# Nanobody substitutions at a helical site on a CerR family protein

The target was a CerR family C-terminal domain-containing protein from Cohaesibacter, and the sequence used may represent a single domain of it. The site was mostly helical, with a hydrophobic patch flanked by a loop and a stretch of polar and charged residues.

Target sequence: MAQSRADTTKENLIRAAFFLFAERGFEATSTREIAQRAKTNIASINYHFGGKAGLRLACAETIVARLDRLRGHPEAISLPPSLDAPQTRFEASMLRQAIIVLSIEEADTIMRFMIREAHAKGAVFEHIYAHFFNPTFLLFYQLFLEATGREDDDADREELKVAIFSLISILAYFRIGEPVILKHQNWPAYGPEQTGIILRVMQGNIRSIIDNYRRKT

Starting nanobody (VHH) sequence: EVKLVESGGGLVQPGGSLRLSCAASGRNFFPIPMGWYRQTPGKQRDLVAGIGSDGRADYGDSVKGRFTISRDNTKNTVYLQMNSLKPEDTAVYYCAALILDLDSPIVTQYWGQGTQVTVSS

Modelled complex:
């Protein structure tokens, strides 16, 4: 049957709060503004979430769950032998992450929300870190060690982690800096043509970083 | 949704040449690597050659110097130029690709149907 009225109200509140928290920040956003945007009774925020702070956490939980589903399960991909190389696994994972950043609906809003929460350093940040930032980094770090032939106890360990952050930072900037990039490139949007250009450049960057850190014999 | 279609196989005499083609078709996708494998009856598929979208190629040891892989990103097509063919090169040749769907973004491995290459005197 149809989704319950309470479920629809909760979803509308989360969507409205998510947009406003991302745009204006938690402190600057009132429960009245959230209720107005969600077209719901202001009392619903306390009823469903225990207040603005509980709604903030619900936004984070919803986003993390969505990103986790999009990151997907490691499908048991049995790559052909030349395609089943450590560097190919790292490339594929990073390029897939690039498309999630470039193509996912509301990616700009999600990025802004997560960056605000990272700077706030509260319980919501700790939730996002534990369930998204840390697991995502650990996945890429393990794949990078395999691609380069390096080990976790390598003397250059800190530099290896920064190299991964350099790739992650490029991806984040395509959303954070989207207005600048679109204006500079005279692009109407990140459409299929523009995305293809970004992916080709990213693949080259990924391969270059692997080559730079490949274990020497 | 994505299909790999091979062409160019056939019968050739030792020392001859063949050129295989494999075109990827579908909607809104990005092939990460593409390549060729070969299989003789009763054996596993062996690497022949692979190539990334940036043109960097890898080859199996038994074909280095004789085979050349190339790629046309505008047509999503990979080519295998096979020179100095030997009876040992007789096999079914399969196109393979790791493809990123730009809409859903799922990464999926695809195989072609295979094309027979026979090298006999």
């Amino acid at each position: 049957m149809a989704q319950s009225r309470a479920d629809t109200t909760k979803e509308n509140l989360i969507r409205a709060a998510f947009f406003l928290f991302a745009e204006r920040g938690f402190e600057a956003t009132s429960t009245r503004e959230i209720a107005q945007r969600a077209k719901t009774n202001i009392a619903s925020i306390n009823y469903h979430f225990g207040g603005k702070a509980g709604l903030r956490l619900a936004c984070a939980e919803t986003i993390v769950a969505r990103l986790d589903r999009l990151r997907g399960h490691p499908e048991a991909i049995s790559l052909p032998p030349s395609l089943d190389a450590p560097q190919t696994r790292f490339e594929a994972s990073m390029l897939r992450q690039a498309i999630i950043v470039l193509s996912i609906e509301e990616a700009d809003t999600i990025m802004r929300f997560m960056i605000r929460e990272a700077h706030a350093k509260g319980a919501v940040f700790e939730h996002i870190y534990a369930h998204f930032f840390n697991p995502t980094f650990l996945l890429f770090y393990q794949l990078f060690l395999e691609a380069t032939g390096r080990e976790d106890d390598d003397a250059d360990r800190e530099e290896l982690k920064v190299a991964i952050f350099s790739l992650i930072s490029i991806l984040a900037y395509f959303r954070i800096g989207e207005p600048v990039i679109l204006k500079h490139q005279n692009w109407p949007a990140y459409g299929p043509e523009q995305t293809g250009i970004i992916l080709r450049v990213m693949q080259g960057n990924i391969r270059s970083i692997i080559d730079n850190y490949r274990r020497k014999t | 949704e994505v299909k790999l279609v091979e062409s160019g196989g056939g019968l050739v005499q030792p020392g001859g040449s063949l050129r295989l083609s494999c075109a990827a078709s579908g909607r809104n996708f990005f092939p990460i690597p593409m390549g060729w494998y070969r299989q003789t009856p009763g054996k596993q598929r062996d690497l022949v050659a692979g190539i990334g979208s940036d043109g960097r190629a890898d080859y199996g040891d038994s074909v280095k110097g004789r085979f050349t892989i190339s790629r046309d990103n505008t047509k999503n097509t990979v080519y295998l130029q096979m020179n100095s063919l030997k009876p040992e090169d007789t096999a079914v040749y399969y196109c393979a690709a790791l493809i990123l769907d730009l809409d859903s973004p799922i990464v999926t491995q695809y195989w072609g149907q295979g094309t027979q290459v026979t090298v006999s005197s």

Residues were numbered sequentially along each chain, not by an antibody scheme. All structures and binding effects, however plausible, were computed rather than measured. Each step was made from the best design so far and compared with it.

## The CDR loops against the target helices

Step 1 made two CDR1 substitutions, N to D at position 28 and F to L at position 30, and predicted binding was greatly reduced. Binder N28 had only grazed target P192, whereas F30 had rested against target L199. The variant could not be placed reliably on the target. A smaller leucine may have covered L199 less well, but the added negative charge could also have contributed.

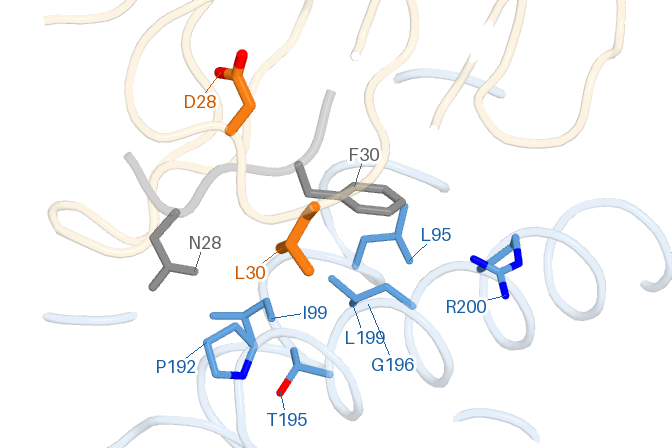
F to L at position 30 and N to D at position 28 are overlaid on the earlier pose near target P192 and L199, with old side chains gray, new ones orange and target residues blue. Dashes in these pictures mark polar contacts in a single prediction; the text counts only contacts that most of the models share.

Step 2, R to G at position 56 in CDR2, ranked worse. The arginine had formed a salt bridge with target D211, although it also lay near the like-charged R207 and R214. The glycine variant had no dependable pose. The salt bridge may have outweighed the repulsion, or glycine may have loosened the loop.

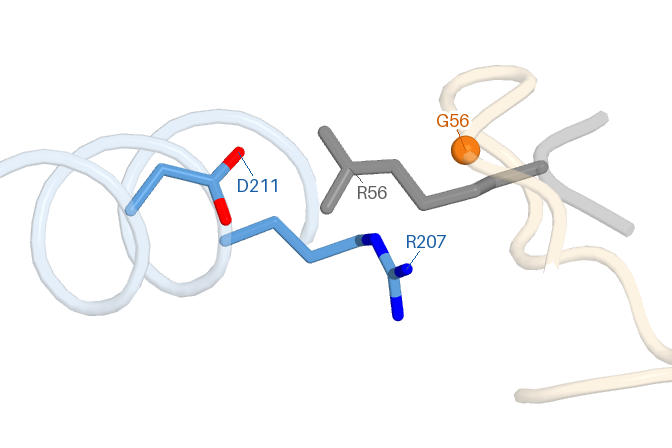
R to G at position 56 is shown with target R207 and D211.

Step 3 combined N to Y at position 28 with L to F at position 100 in CDR3, and predicted affinity was much lower. Binder L100 had nestled among target L95, R96 and I99, where a rigid aromatic ring may not have fitted. The new binding geometry was uncertain, and the two effects could not be separated.

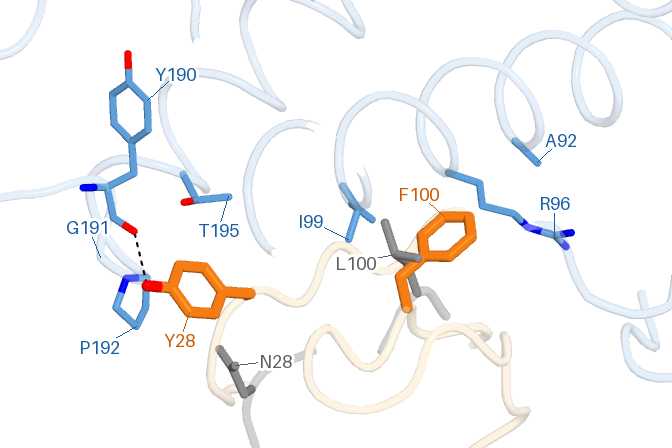
L to F at position 100 and N to Y at position 28 appear with target R96, I99 and P192.

Step 4, D to K at position 54 in CDR2 with L to M at position 98 in CDR3, was predicted to diminish binding sharply. Binder D54 had formed a salt bridge with target R207, and L98 had touched L79 in the target loop. No reliable complex emerged. Turning an attraction to R207 into a repulsion was a plausible cause, although the methionine was not tested alone.

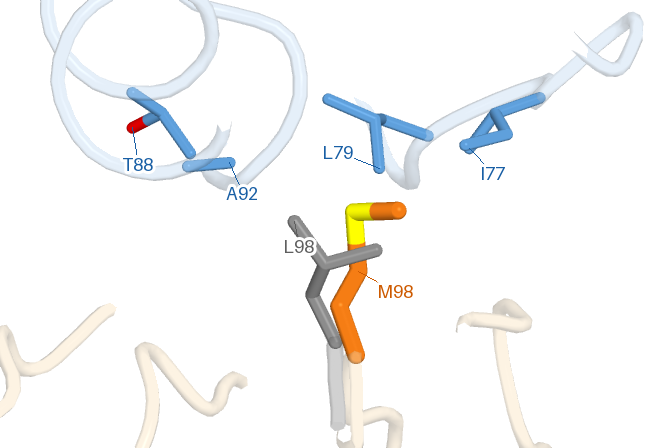
L to M at position 98 is overlaid on the earlier pose beside target I77, L79, T88 and A92.

Step 5 paired S to T at position 53 in CDR2 with Q to L at position 109 in CDR3, and it ranked worse. Binder S53 had hydrogen-bonded to target Q203, while Q109 had bonded to the backbone of target S78 and lain against L79 and P80. The variant's placement was unclear, but a leucine side chain could not have kept the glutamine's bond, and threonine's extra methyl may have crowded Q203. The starting design remained the best so far.

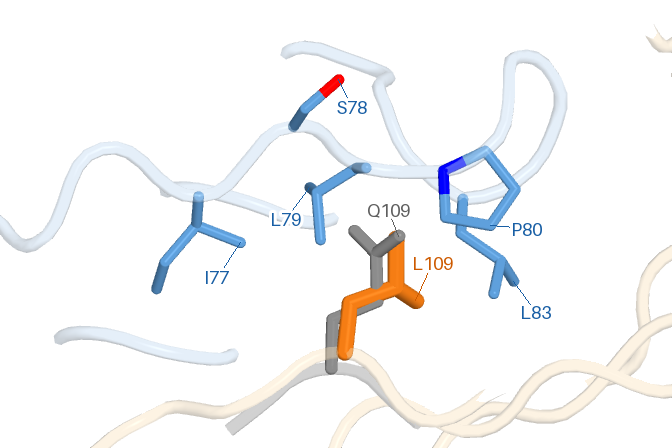
Q to L at position 109 is overlaid on the earlier pose near target S78, L79 and P80.

## The hydrophobic patch and adjacent loop

Step 6 made two CDR3 substitutions, L to V at position 102 and P to F at position 105, and predicted binding was improved. Valine kept the leucine's contact with target I99. F105 preserved the proline's backbone hydrogen bond to target R96 and its contacts with I99 and I100, while also reaching L70 and S103.

The binder shifted as well: its N73 met target R200, and its I106 and V107 engaged target A76, the latter through a backbone hydrogen bond. Binder P33 drew away from target L83 and T88, and Y37 from target P80. Broader hydrophobic coverage by the ring may have helped, but neither substitution was isolated. Both were carried forward.

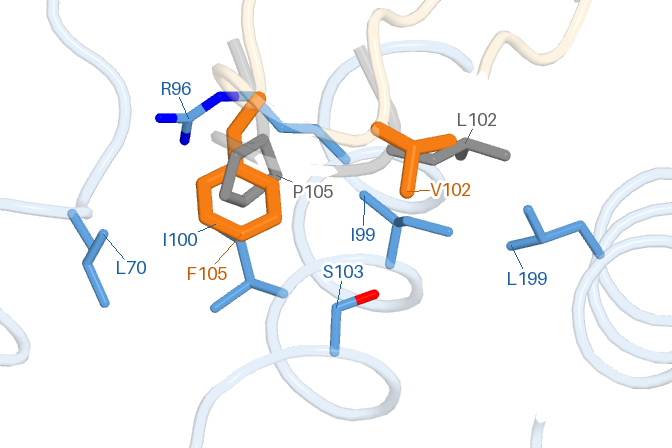
P to F at position 105 and L to V at position 102 are shown with target L70, R96, I99, I100 and S103.

Step 7, F to N at position 30 with Q to D at position 109, ranked far worse. Binder F30 had covered target L199 and R200, and Q109 had leaned on target P80. No trustworthy pose was obtained. Both replacements were shorter and more polar, and probably ill suited to these largely nonpolar contacts.

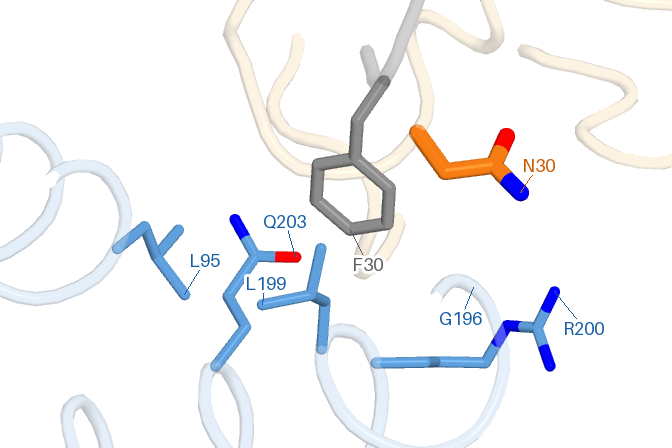
F to N at position 30 appears among target L95, L199, R200 and Q203.

Step 8 introduced L to W at position 100 and V to M at position 107, and predicted affinity was far lower. Binder L100 had still sat among target L95, R96 and I99. V107 had touched target I77 and R96 while pairing its backbone with A76 and S78. The larger side chains may have pushed CDR3 off this surface, though the model was too uncertain to show it.

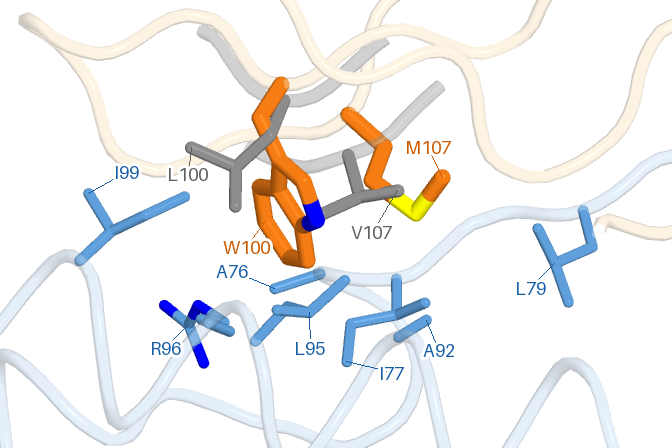
L to W at position 100 and V to M at position 107 are shown with target A76, I77, L95, R96 and I99.

Step 9, P to I at position 33 in CDR1, was predicted to boost binding greatly. Proline had only brushed target Q203, and isoleucine made similarly faint contacts with target L83, T88 and R207. Elsewhere, binder L98 gained contact with target L83, while D54 and I106 lost their packing against target R207 and A76, respectively. These small changes did not explain so large an effect, although replacing the rigid proline may have let CDR1 settle more favorably. The substitution was kept.

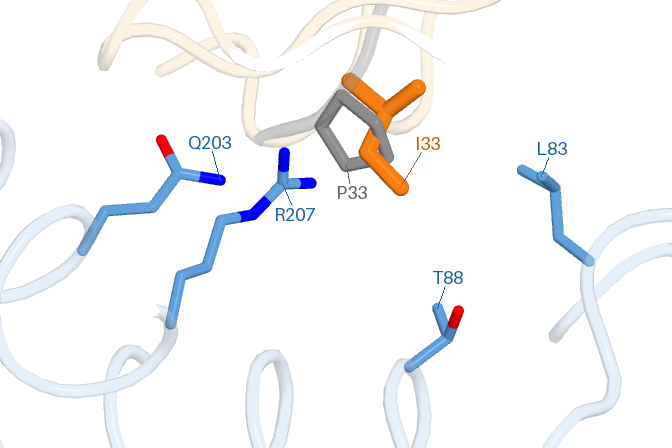
P to I at position 33 is shown with target L83, T88, Q203 and R207.

## CDR2 and the charged helix

In step 10, D to P at position 54, predicted binding was greatly reduced. The aspartate had lain against target G204 and formed the salt bridge with R207. The variant adopted a different pose, with the proline against target I104. As in step 4, losing the acid accompanied a steep decline, suggesting that the charge pair helped orient the binder, although proline may also have distorted CDR2.

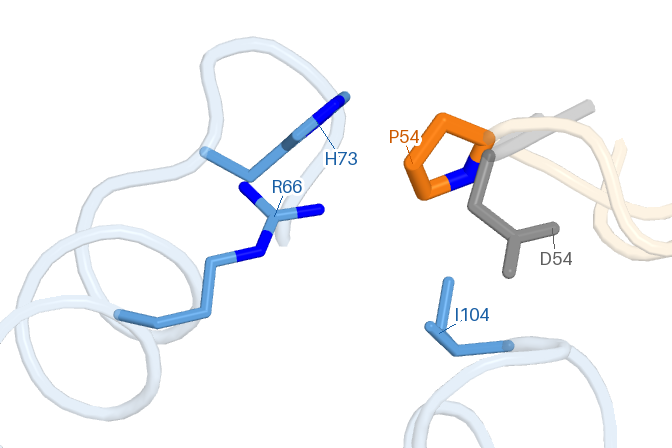
D to P at position 54 is shown near target R66, H73 and I104, with the old binder overlaid on the new pose.

Step 11, S to F at position 53 with R to N at position 56, ranked worse. F53 kept contact with target R200 and added G196, but of serine's hydrogen bonds to Q203, only the backbone one survived. N56 stayed against target R207 but lost the arginine's salt bridge with D211 and its hydrogen bonds to G204 and S208. Binder D54 gained contact with target Q203, while I32 and L100 parted from target E91 and L95, respectively. The lost polar bonds probably outweighed the new contacts, consistent with step 2.

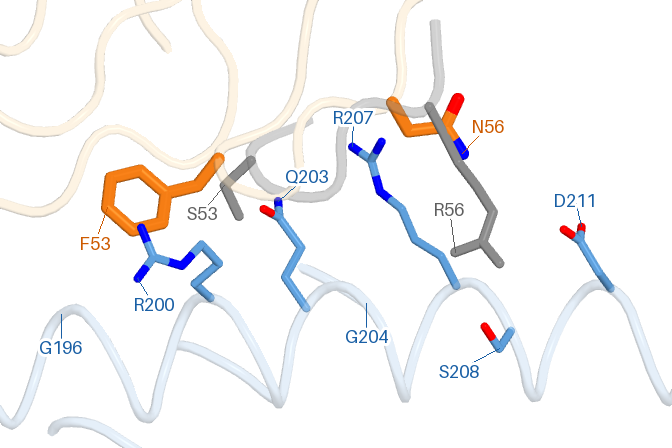
R to N at position 56 and S to F at position 53 appear with target R200, Q203, R207, S208 and D211.

## CDR3 and the edges of the patch

Step 12 combined L to Y at position 98 with F to W at position 105, and predicted affinity was much lower. Y98 met target P80 instead of L79 and L83. W105 stayed on target I99 and I100, reaching L70 and S103 but leaving I104. In the shifted pose, binder N28 and I33 made new contacts, but I32 lost its hold on target E91, L95 and Q203. Extra bulk at either position may have displaced CDR1.

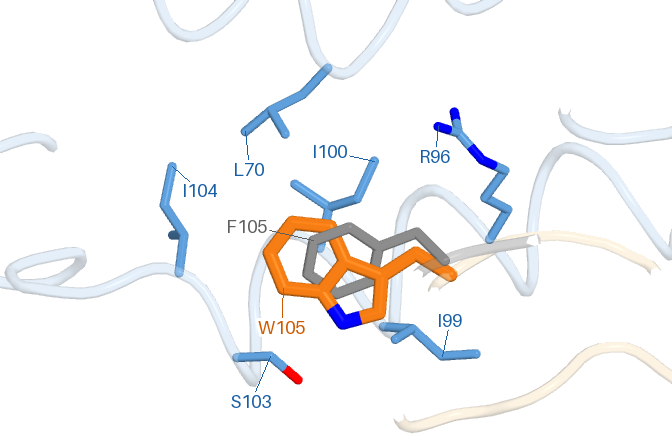
F to W at position 105 is shown with target L70, I99, I100, S103 and I104.

In step 13, D to S at position 101 in CDR3, predicted binding was essentially unchanged. Neither residue contacted the target consistently, which probably explained why removing the charge mattered so little. The aspartate was retained.

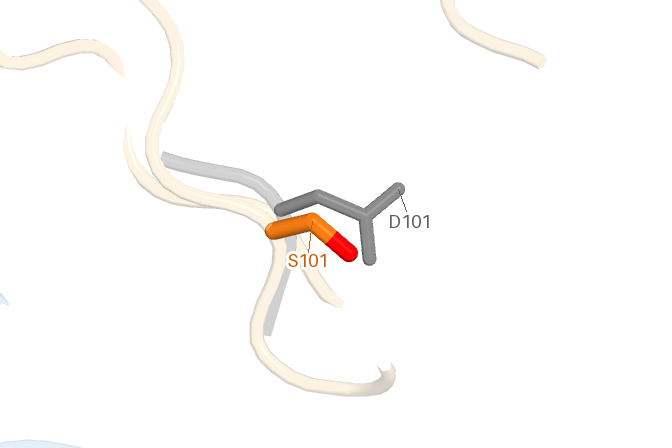
D to S at position 101 is shown with no target residue close enough to draw.

Step 14, G to N at position 52 in CDR2 with L to W at position 100, ranked far worse. Binder G52 had skimmed target Q203 and R207, perhaps leaving little room for a side chain, and L100 had kept its seat on target L95, R96 and I99. The variant had no well-defined pose. Together with steps 3 and 8, this suggested that aromatic residues were too bulky at position 100, although each came with another substitution.

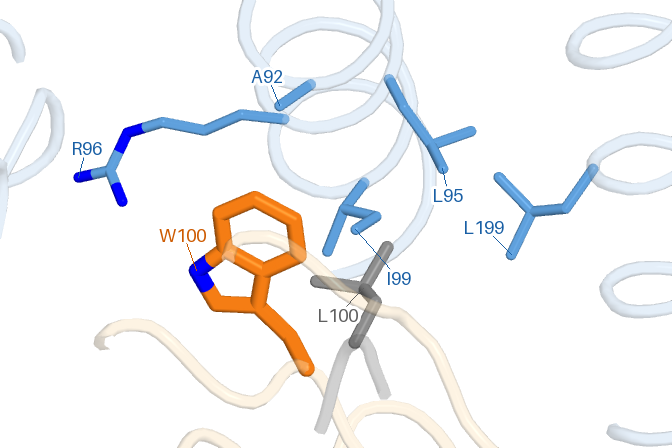
L to W at position 100 appears among target A92, L95, R96 and I99.

Step 15, V to Y at position 102 with I to V at position 106, was predicted to boost binding. Valine at position 102 had touched only target I99, whereas tyrosine also reached P192, T195 and L199. Binder position 106 stayed in marginal contact with target E75 and A76. The ring's reach onto a neighboring helix was the likelier explanation, though it was not tested alone. Both substitutions were kept.

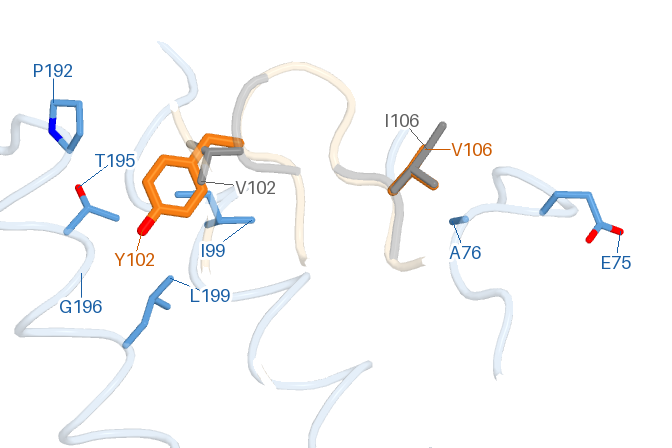
V to Y at position 102 and I to V at position 106 are shown with target E75, A76, I99, P192, T195 and L199.

## The interface as a whole

The design from step 15 was the best overall and ranked far better than the start. It carried P to I at position 33, L to Y at position 102, P to F at position 105 and I to V at position 106.

Final nanobody sequence: EVKLVESGGGLVQPGGSLRLSCAASGRNFFPIIMGWYRQTPGKQRDLVAGIGSDGRADYGDSVKGRFTISRDNTKNTVYLQMNSLKPEDTAVYYCAALILDYDSFVVTQYWGQGTQVTVSS

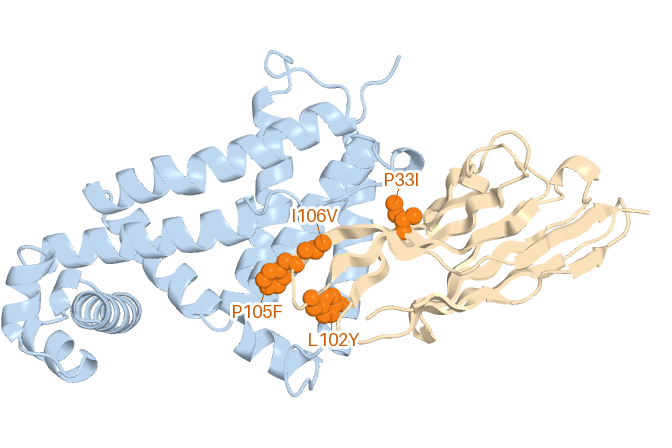
The final complex is shown with the target pale blue, the binder pale orange and the side chains that differ from the start as orange spheres.

The predictions favored a binder that covered the target's hydrophobic patch with F30, I32, L100, Y102 and F105. Aromatic rings appeared to suit positions 102 and 105, where they could reach additional surface, whereas leucine appeared to suit position 100. Near target L79 and L83, the favored binder residues were leucine at position 98 and isoleucine at position 33, the only gain traced to a single substitution. Binder V107 and Q109 lay along the target loop. Against the charged helix, the predictions favored polar partners in CDR2: S53 for target Q203, an acidic D54 for R207 and a basic R56 for D211.

They disfavored proline at position 54 and glycine at position 56. On the weaker evidence of paired substitutions, they also argued against reversing the charge at position 54, replacing the ring at position 30, or enlarging the residues at positions 52, 53, 98, 100 and 107.